Mutations in a minibinder against a CopG family ribbon-helix-helix protein

The binder covered a largely acidic surface of a CopG family ribbon-helix-helix protein from Oceanospirillaceae, spanning two helices and the strands and loops between them. The binder itself had 67 residues arranged in three helices. All structures and outcomes were computed, and none was measured experimentally.

Target sequence: MPDSKINSLLDELEHRAKRAANEREVTLKVDQEDLIRLRALAEVYGLSVDELTACLLHNILMEVEEKLPYRAGKKIIRVEDDDPVYEDIGPTPRYLEAKRRFEKDCA

Starting binder sequence: SRLERFRRRLRRLEREAEGLRSPDDRRLARSRIRHAQRALNSGEVSSPAAARYLANQVRHLLDFLRQ

The predicted pose of the binder on its target:
């Protein structure tokens, strides 16, 4: 068997091990209709409900993080190209600050 | 054009975003910048005030991520 196929397998195994080491279990109560949707989708794509749910959750969290609104306040924090930049009084700074705090706690 | 100054600012911010150390921070900043660039390029955002709002959102995010 060519060495490149074994090296690709070993790389995949290491990737899977890193994912598994970072996974944590969470118990969720979900609406019965949503569970039906999860089971149906999992069957269509040949995934377990756990695998499908983790994938969906990851992608939704990424999108939510990317779409948290900027809400300009009244305080100017700097001037750029002769334009004032106003403080963000929306959820983004509070979310990022909390995320950093929880990252330190999990170290 | 009236909006070209904001397109240039977004390109500068894009280069600054690539200097962020965290890959997760770079991903977030890139996403916000590309969203702003698409809105300007498609004509969805055509007023200087709206373009400034998008650019300010990106600048504030980058300043926060650099802390």
């Amino acid at each position: 068997m060519p060495d490149s196929k074994i090296n690709s397998l070993l790389d995949e195994l290491e990737h899977r091990a890193k994912r598994a080491a970072n996974e944590r279990e969470v118990t969720l109560k979900v609406d019965q209709e949503d569970l039906i949707r999860l089971r149906a989708l999992a069957e269509v794509y040949g995934l377990s409900v756990d695998e499908l749910t983790a994938c969906l959750l990851h992608n939704i969290l990424m999108e939510v993080e990317e779409k948290l609104p900027y809400r300009a306040g009244k305080k100017i924090i700097r001037v750029e190209d002769d334009d004032p930049v106003y403080e963000d009084i929306g959820p983004t700074p509070r979310y990022l600050e909390a995320k950093r705090r929880f990252e330190k706690d999990c170290a | 054009s009236r909006l070209e100054r904001f397109r240039r600012r977004l390109r500068r911010l894009e280069r600054e975003a690539e200097g962020l150390r965290s890959p997760d921070d770079r991903r977030l900043a890139r996403s916000r910048i590309r969203h702003a660039q698409r809105a300007l390029n498609s004509g969805e955002v055509s007023s200087p005030a709206a373009a400034r709002y998008l650019a300010n959102q990106v600048r504030h995010l980058l300043d926060f991520l650099r802390q």

Mutant 1. Against the starting design, Arg32 to Tyr in binder helix 2 was predicted to leave binding about unchanged. The arginine had hydrogen bonded to the target backbone at Glu65, Glu66 and Leu68. Tyrosine kept the bonds to Glu65 and Leu68 and packed against Glu66, which suggested that a charge was not essential here. The mutation was not kept.

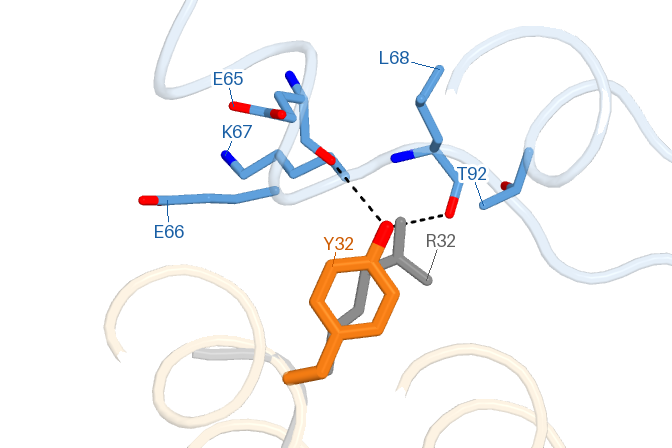
Arg32 to Tyr near target Glu65, Glu66 and Leu68, with the old side chain gray, the new one orange and target residues blue. The close-ups each come from a single predicted structure, whose polar contacts are dashed; some don't hold up in repeat predictions, and the text doesn't count them.

Mutant 2. The Arg27 to Ser variant was expected to be less able to bind the target. From helix 2, the arginine had lain against target Met62 and formed salt bridges with Glu65 and Glu66. Serine, short and neutral, made no lasting contact, and binder Asp24 also lost its salt bridge with target Lys99.

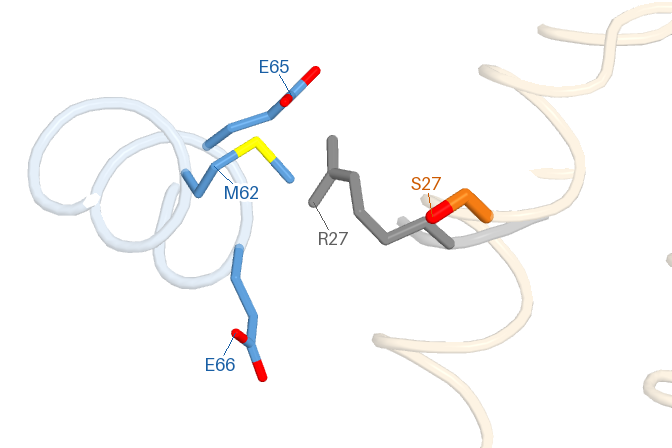
Arg27 to Ser, with target Met62, Glu65 and Glu66.

Mutant 3. Predicted affinity following Arg12 to Ser in helix 1 turned out lower. The arginine's salt bridges with target Glu80 and Asp81 disappeared with nothing in their place, so this acidic pair appeared to favor a long, positive side chain.

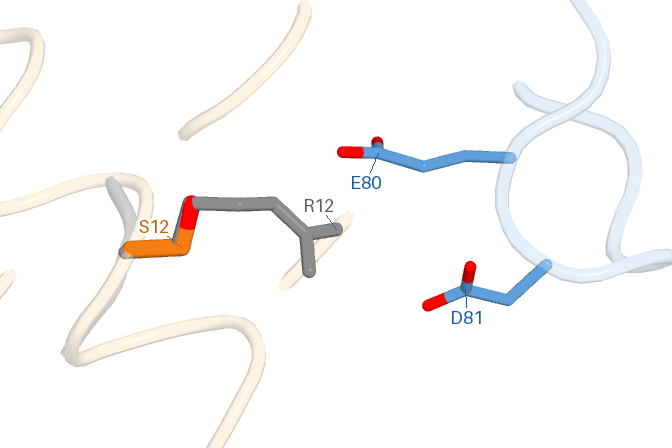
Arg12 to Ser, with target Glu80 and Asp81.

Mutant 4. Once Arg27 to Phe and Arg32 to Tyr were in the sequence, modelled affinity was far lower. The binder could not be placed reliably, so its new contacts were unknown. Since Tyr32 alone had been tolerated, the likelier cause was Phe27, which could not replace the salt bridges to target Glu65 and Glu66.

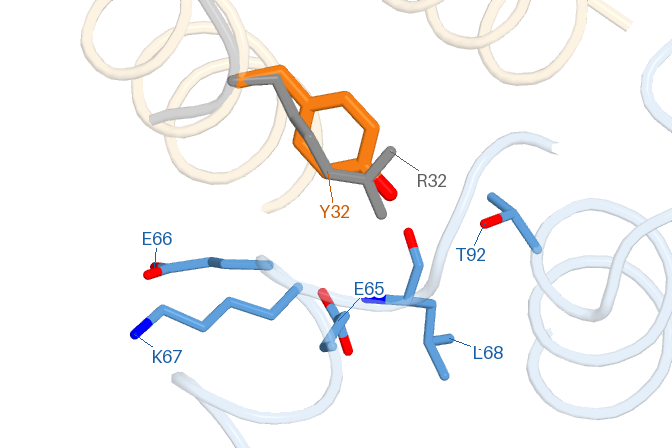
Arg32 to Tyr, overlaid on the earlier design's pose, with target Glu65, Glu66 and Leu68.

Mutant 5. Arg5 to Pro gave approximate parity in predicted affinity. Near the start of helix 1, the arginine had bonded to the backbone of target Asp81 and paired with Asp83. Proline held neither, but binder Arg52 formed a salt bridge with Asp83 and may have compensated. Arg5 was retained.

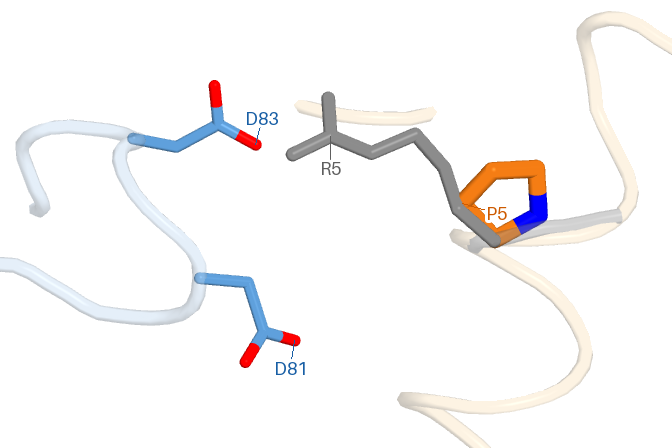
Arg5 to Pro, with target Asp81 and Asp83.

Mutant 6. The computed outcome of Asp24 to Ser with Tyr53 to Leu was negative for binding. Ser24 gave up the salt bridge to target Lys99. In helix 3, Tyr53 had packed against target Tyr70 and Ala72 and bonded to the Tyr70 backbone, whereas leucine only grazed Tyr70. The two losses could not be separated in this mutant.

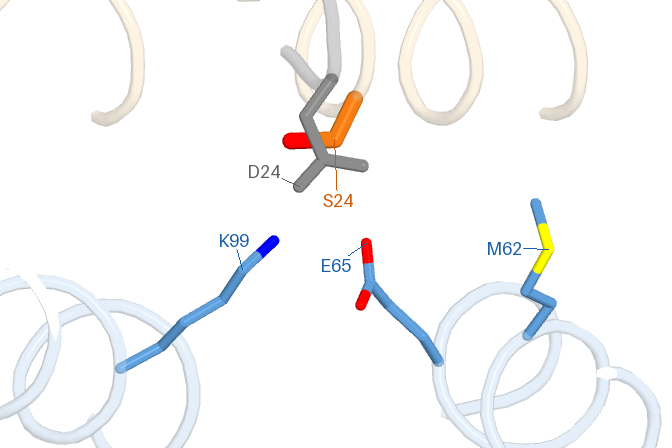
Asp24 to Ser, with target Met62, Glu65 and Lys99.

Mutant 7. Arg52 to Gln in helix 3 was predicted to leave the binder much as it was. Glutamine rested against target Asp83, as arginine had, and added a hydrogen bond to the Pro84 backbone. A long, neutral polar residue seemed adequate here, but it was not adopted.

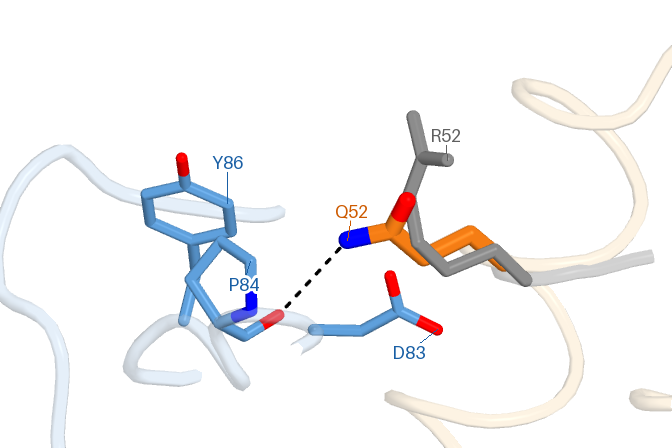
Arg52 to Gln, with target Asp83, Pro84 and Tyr86.

Mutant 8. The Asp24 to Val variant was expected to be far less able to bind, and it yielded no trustworthy placement on the target. Aspartate had paired with target Lys99, despite lying near the like charge of Glu65. A branched, nonpolar side chain probably suited this charged site poorly, although no contacts were available to explain the size of the drop.

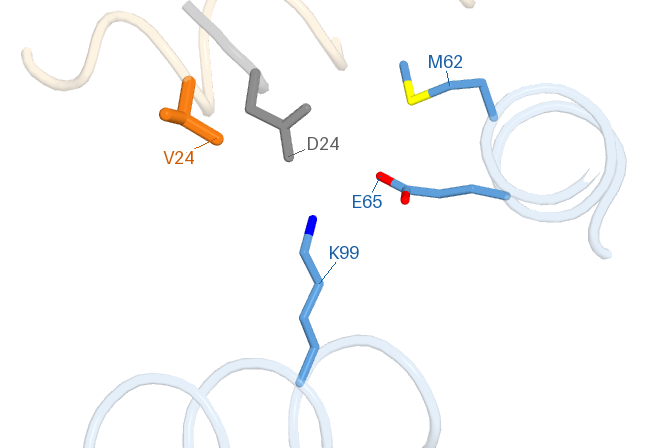
Asp24 to Val, with target Met62, Glu65 and Lys99.

Mutant 9. Predicted affinity following Arg5 to Met and Ser31 to Gln turned out lower. Methionine merely packed on target Asp81, without the arginine's polar bonds. In helix 2, Gln31 still touched target Glu66 but lacked serine's hydrogen bond, and binder Arg27 and Leu28 also lost their hold on Glu66. As Arg5 had been dispensable in mutant 5, disruption around Glu66 was the more plausible cause.

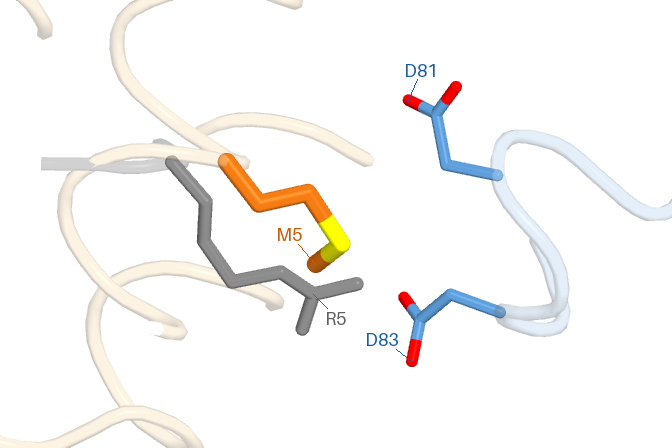
Arg5 to Met, with target Asp81 and Asp83.

Mutant 10. With Arg5 to His and Arg12 to His in the sequence, modelled affinity was lower. His5 hydrogen bonded to target Asp83, but His12 scarcely reached Glu80, and binder Arg9 exchanged its salt bridge with Asp81 for one with Glu80. Histidine is shorter than arginine and mostly neutral, so the result agreed with the need for charge at position 12 suggested by mutant 3.

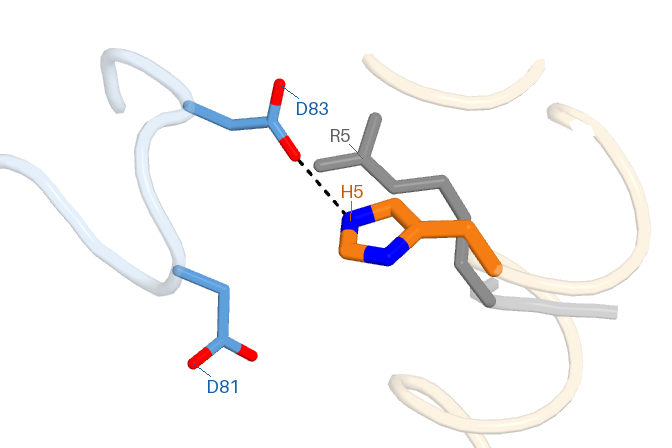
Arg5 to His, with target Asp81 and Asp83.

Mutant 11. His60 to Asn in helix 3 gave a gain in predicted affinity. Histidine had packed against target Ile77, Glu87 and Asp88 and bonded to the Asp88 backbone. Asparagine kept only the Asp88 contacts but added a backbone hydrogen bond at Tyr86. Its compact amide, both donor and acceptor, probably matched this stretch of backbone better. Binder Arg52 also gained a salt bridge with target Asp83. This became the best design so far, and the following mutants carried Asn60.

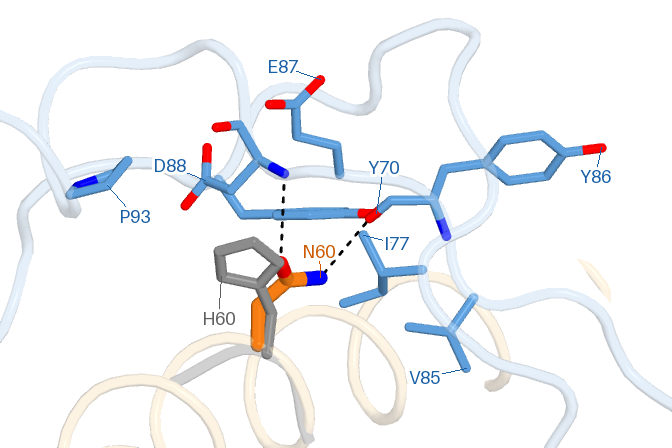
His60 to Asn, with target Ile77, Tyr86, Glu87 and Asp88.

Mutant 12. Against the best design so far, the computed outcome of Arg59 to Met with Asp63 to Asn was negative for binding. These helix 3 residues had formed salt bridges with target Glu80 and Arg78, respectively. Methionine packed against Arg78, Glu80 and Val85, while Asn63 only brushed Ile77. Packing and relief of the repulsion between binder Arg59 and target Arg78 apparently did not make up for the lost charge pairs.

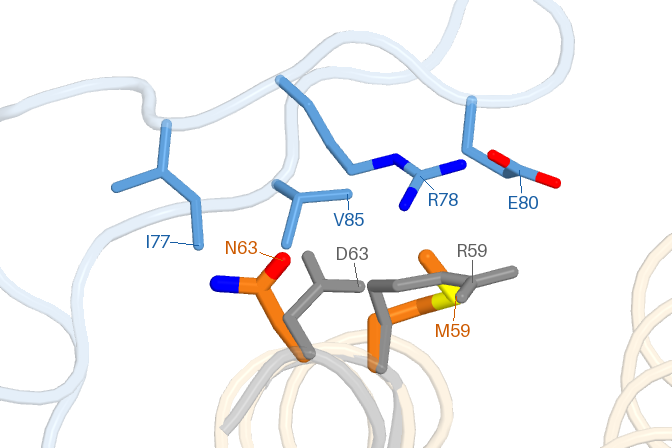
Arg59 to Met and Asp63 to Asn, with target Ile77, Arg78, Glu80 and Val85.

Mutant 13. Arg9 to His with Phe64 to His was predicted to leave binding roughly unchanged. In helix 1, His9 lay against target Glu80 but lost the salt bridges to Asp81 and Asp83. Late in helix 3, His64 traded packing on target Leu96, Glu97 and Arg100 for Pro93, keeping its backbone bond to Arg100. The contacts did not readily explain why so much loss was tolerated, and neither mutation was kept.

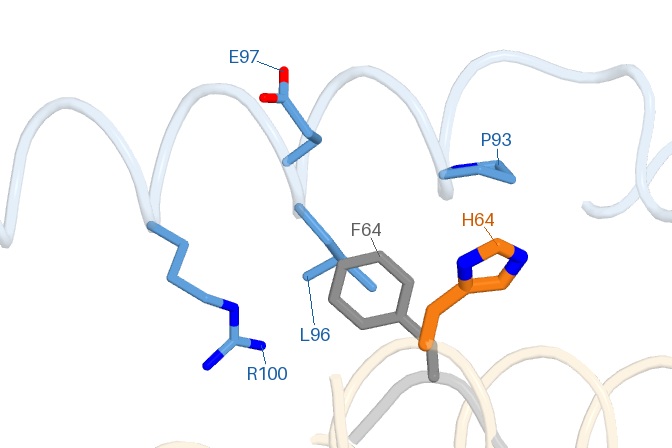
Phe64 to His, with target Pro93, Leu96, Glu97 and Arg100.

Mutant 14. The variant with Arg27 to Leu and Gln57 to Tyr was expected to bind less well. Leucine preserved the packing on target Met62 but not the salt bridges to Glu65 and Glu66. In helix 3, Tyr57 stayed against target Tyr70 and added a bond to the Glu66 backbone. The missing charge at position 27 was the likelier cause, although Tyr57 was not tested alone.

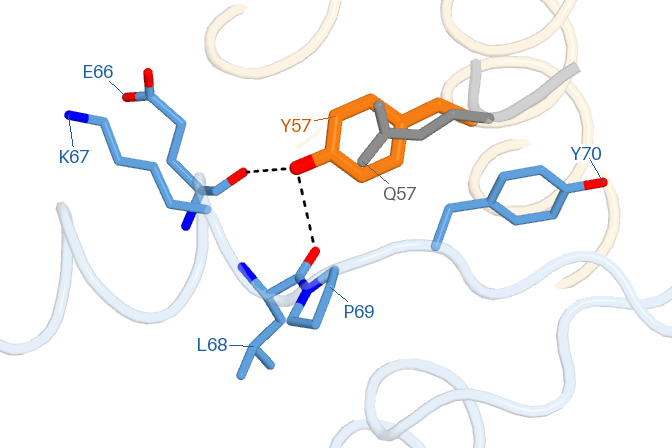
Gln57 to Tyr, with target Glu66, Leu68 and Tyr70.

Mutant 15. Predicted affinity following Tyr53 to Ser turned out about the same. Serine gave up the backbone bond and nearly all packing with target Tyr70, while binder Arg32 gained a hydrogen bond to target Thr92. The ring thus seemed dispensable, pointing tentatively to Ser24 as the liability in mutant 6. The best design so far stood.

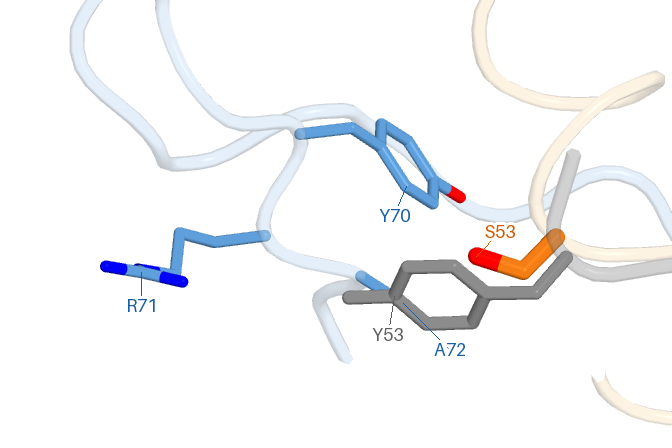
Tyr53 to Ser, with target Tyr70, Arg71 and Ala72.

Mutant 16. Once Asp24 to His and Arg27 to Ile were in the sequence, modelled affinity was lower. Neither new residue stayed in contact with the target, and the salt bridges to Lys99, Glu65 and Glu66 were gone. This again suggested that helix 2 relied on matching the target's charges.

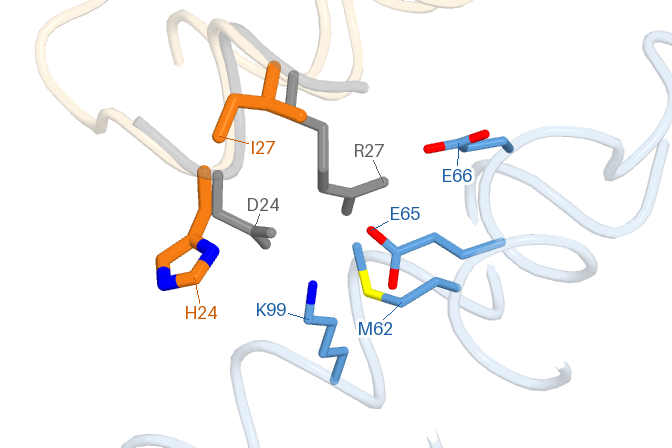
Asp24 to His and Arg27 to Ile, with target Met62, Glu65, Glu66 and Lys99.

Mutant 17. Leu13 to Tyr with Tyr53 to His gave a gain in predicted affinity. In helix 1, leucine had hardly reached target Glu80, whereas the longer tyrosine packed against it and formed a hydrogen bond. His53 still packed on target Tyr70 but lost the backbone bond. Elsewhere, binder Phe6 and Arg52 gained packing on target Asp83 and Tyr86, respectively, while Arg5 lost its salt bridge with Asp83. Tyr13 was a plausible source of the gain, but it was not isolated. Both mutations were kept.

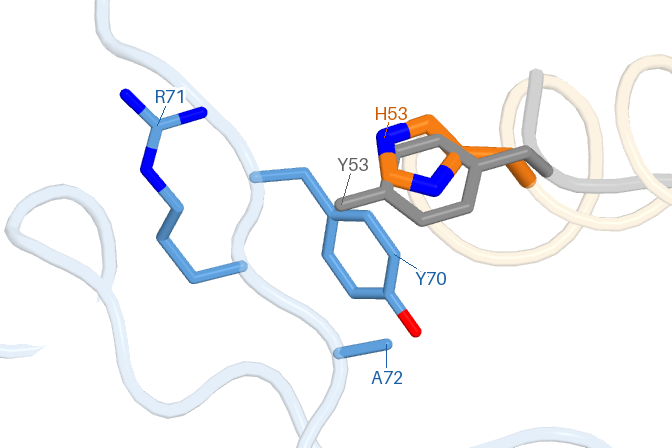
Tyr53 to His, with target Tyr70, Arg71 and Ala72.

The best design overall was mutant 17, carrying Leu13 to Tyr, Tyr53 to His and His60 to Asn. It was predicted to bind far better than the starting design, and its interface was modelled with confidence.

Final binder sequence: SRLERFRRRLRRYEREAEGLRSPDDRRLARSRIRHAQRALNSGEVSSPAAARHLANQVRNLLDFLRQ

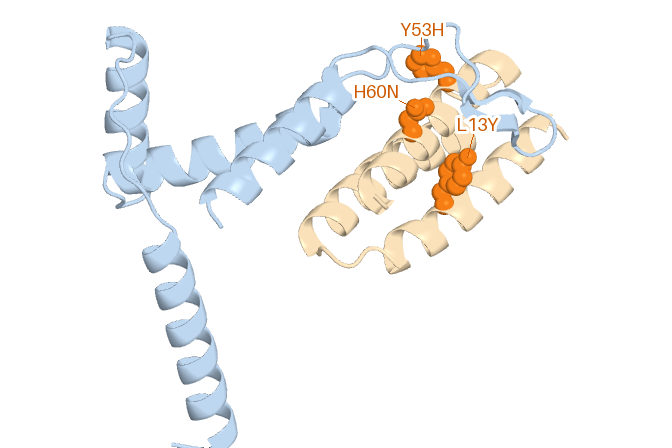
The final complex, with the target pale blue, the binder pale orange and side chains that differ from the start shown as orange spheres.

Overall, the predictions favored a binder that matched the target's charges. In helix 2, this meant Arg27 against target Glu65 and Glu66 and Asp24 against Lys99, probably helped by a small hydrogen-bonding Ser31 at Glu66. Helix 1 was best served by Arg12 at the acidic patch of target Glu80 and Asp81, with Tyr13 reaching Glu80 in the best design. Helix 3 favored a compact amide at position 60 for the backbone of target Tyr86 and Asp88, and the combination of Arg59 and Asp63 opposite Glu80 and Arg78.

Binder positions 5, 32, 52 and 53 each tolerated a substitution, as did 9 and 64 when changed together. The predictions argued against removing the charges at positions 12, 24 and 27, or at 59 and 63 together. The largest predicted losses came with nonpolar side chains at the charged site facing helix 2: valine at 24, and phenylalanine at 27 in combination with Tyr32.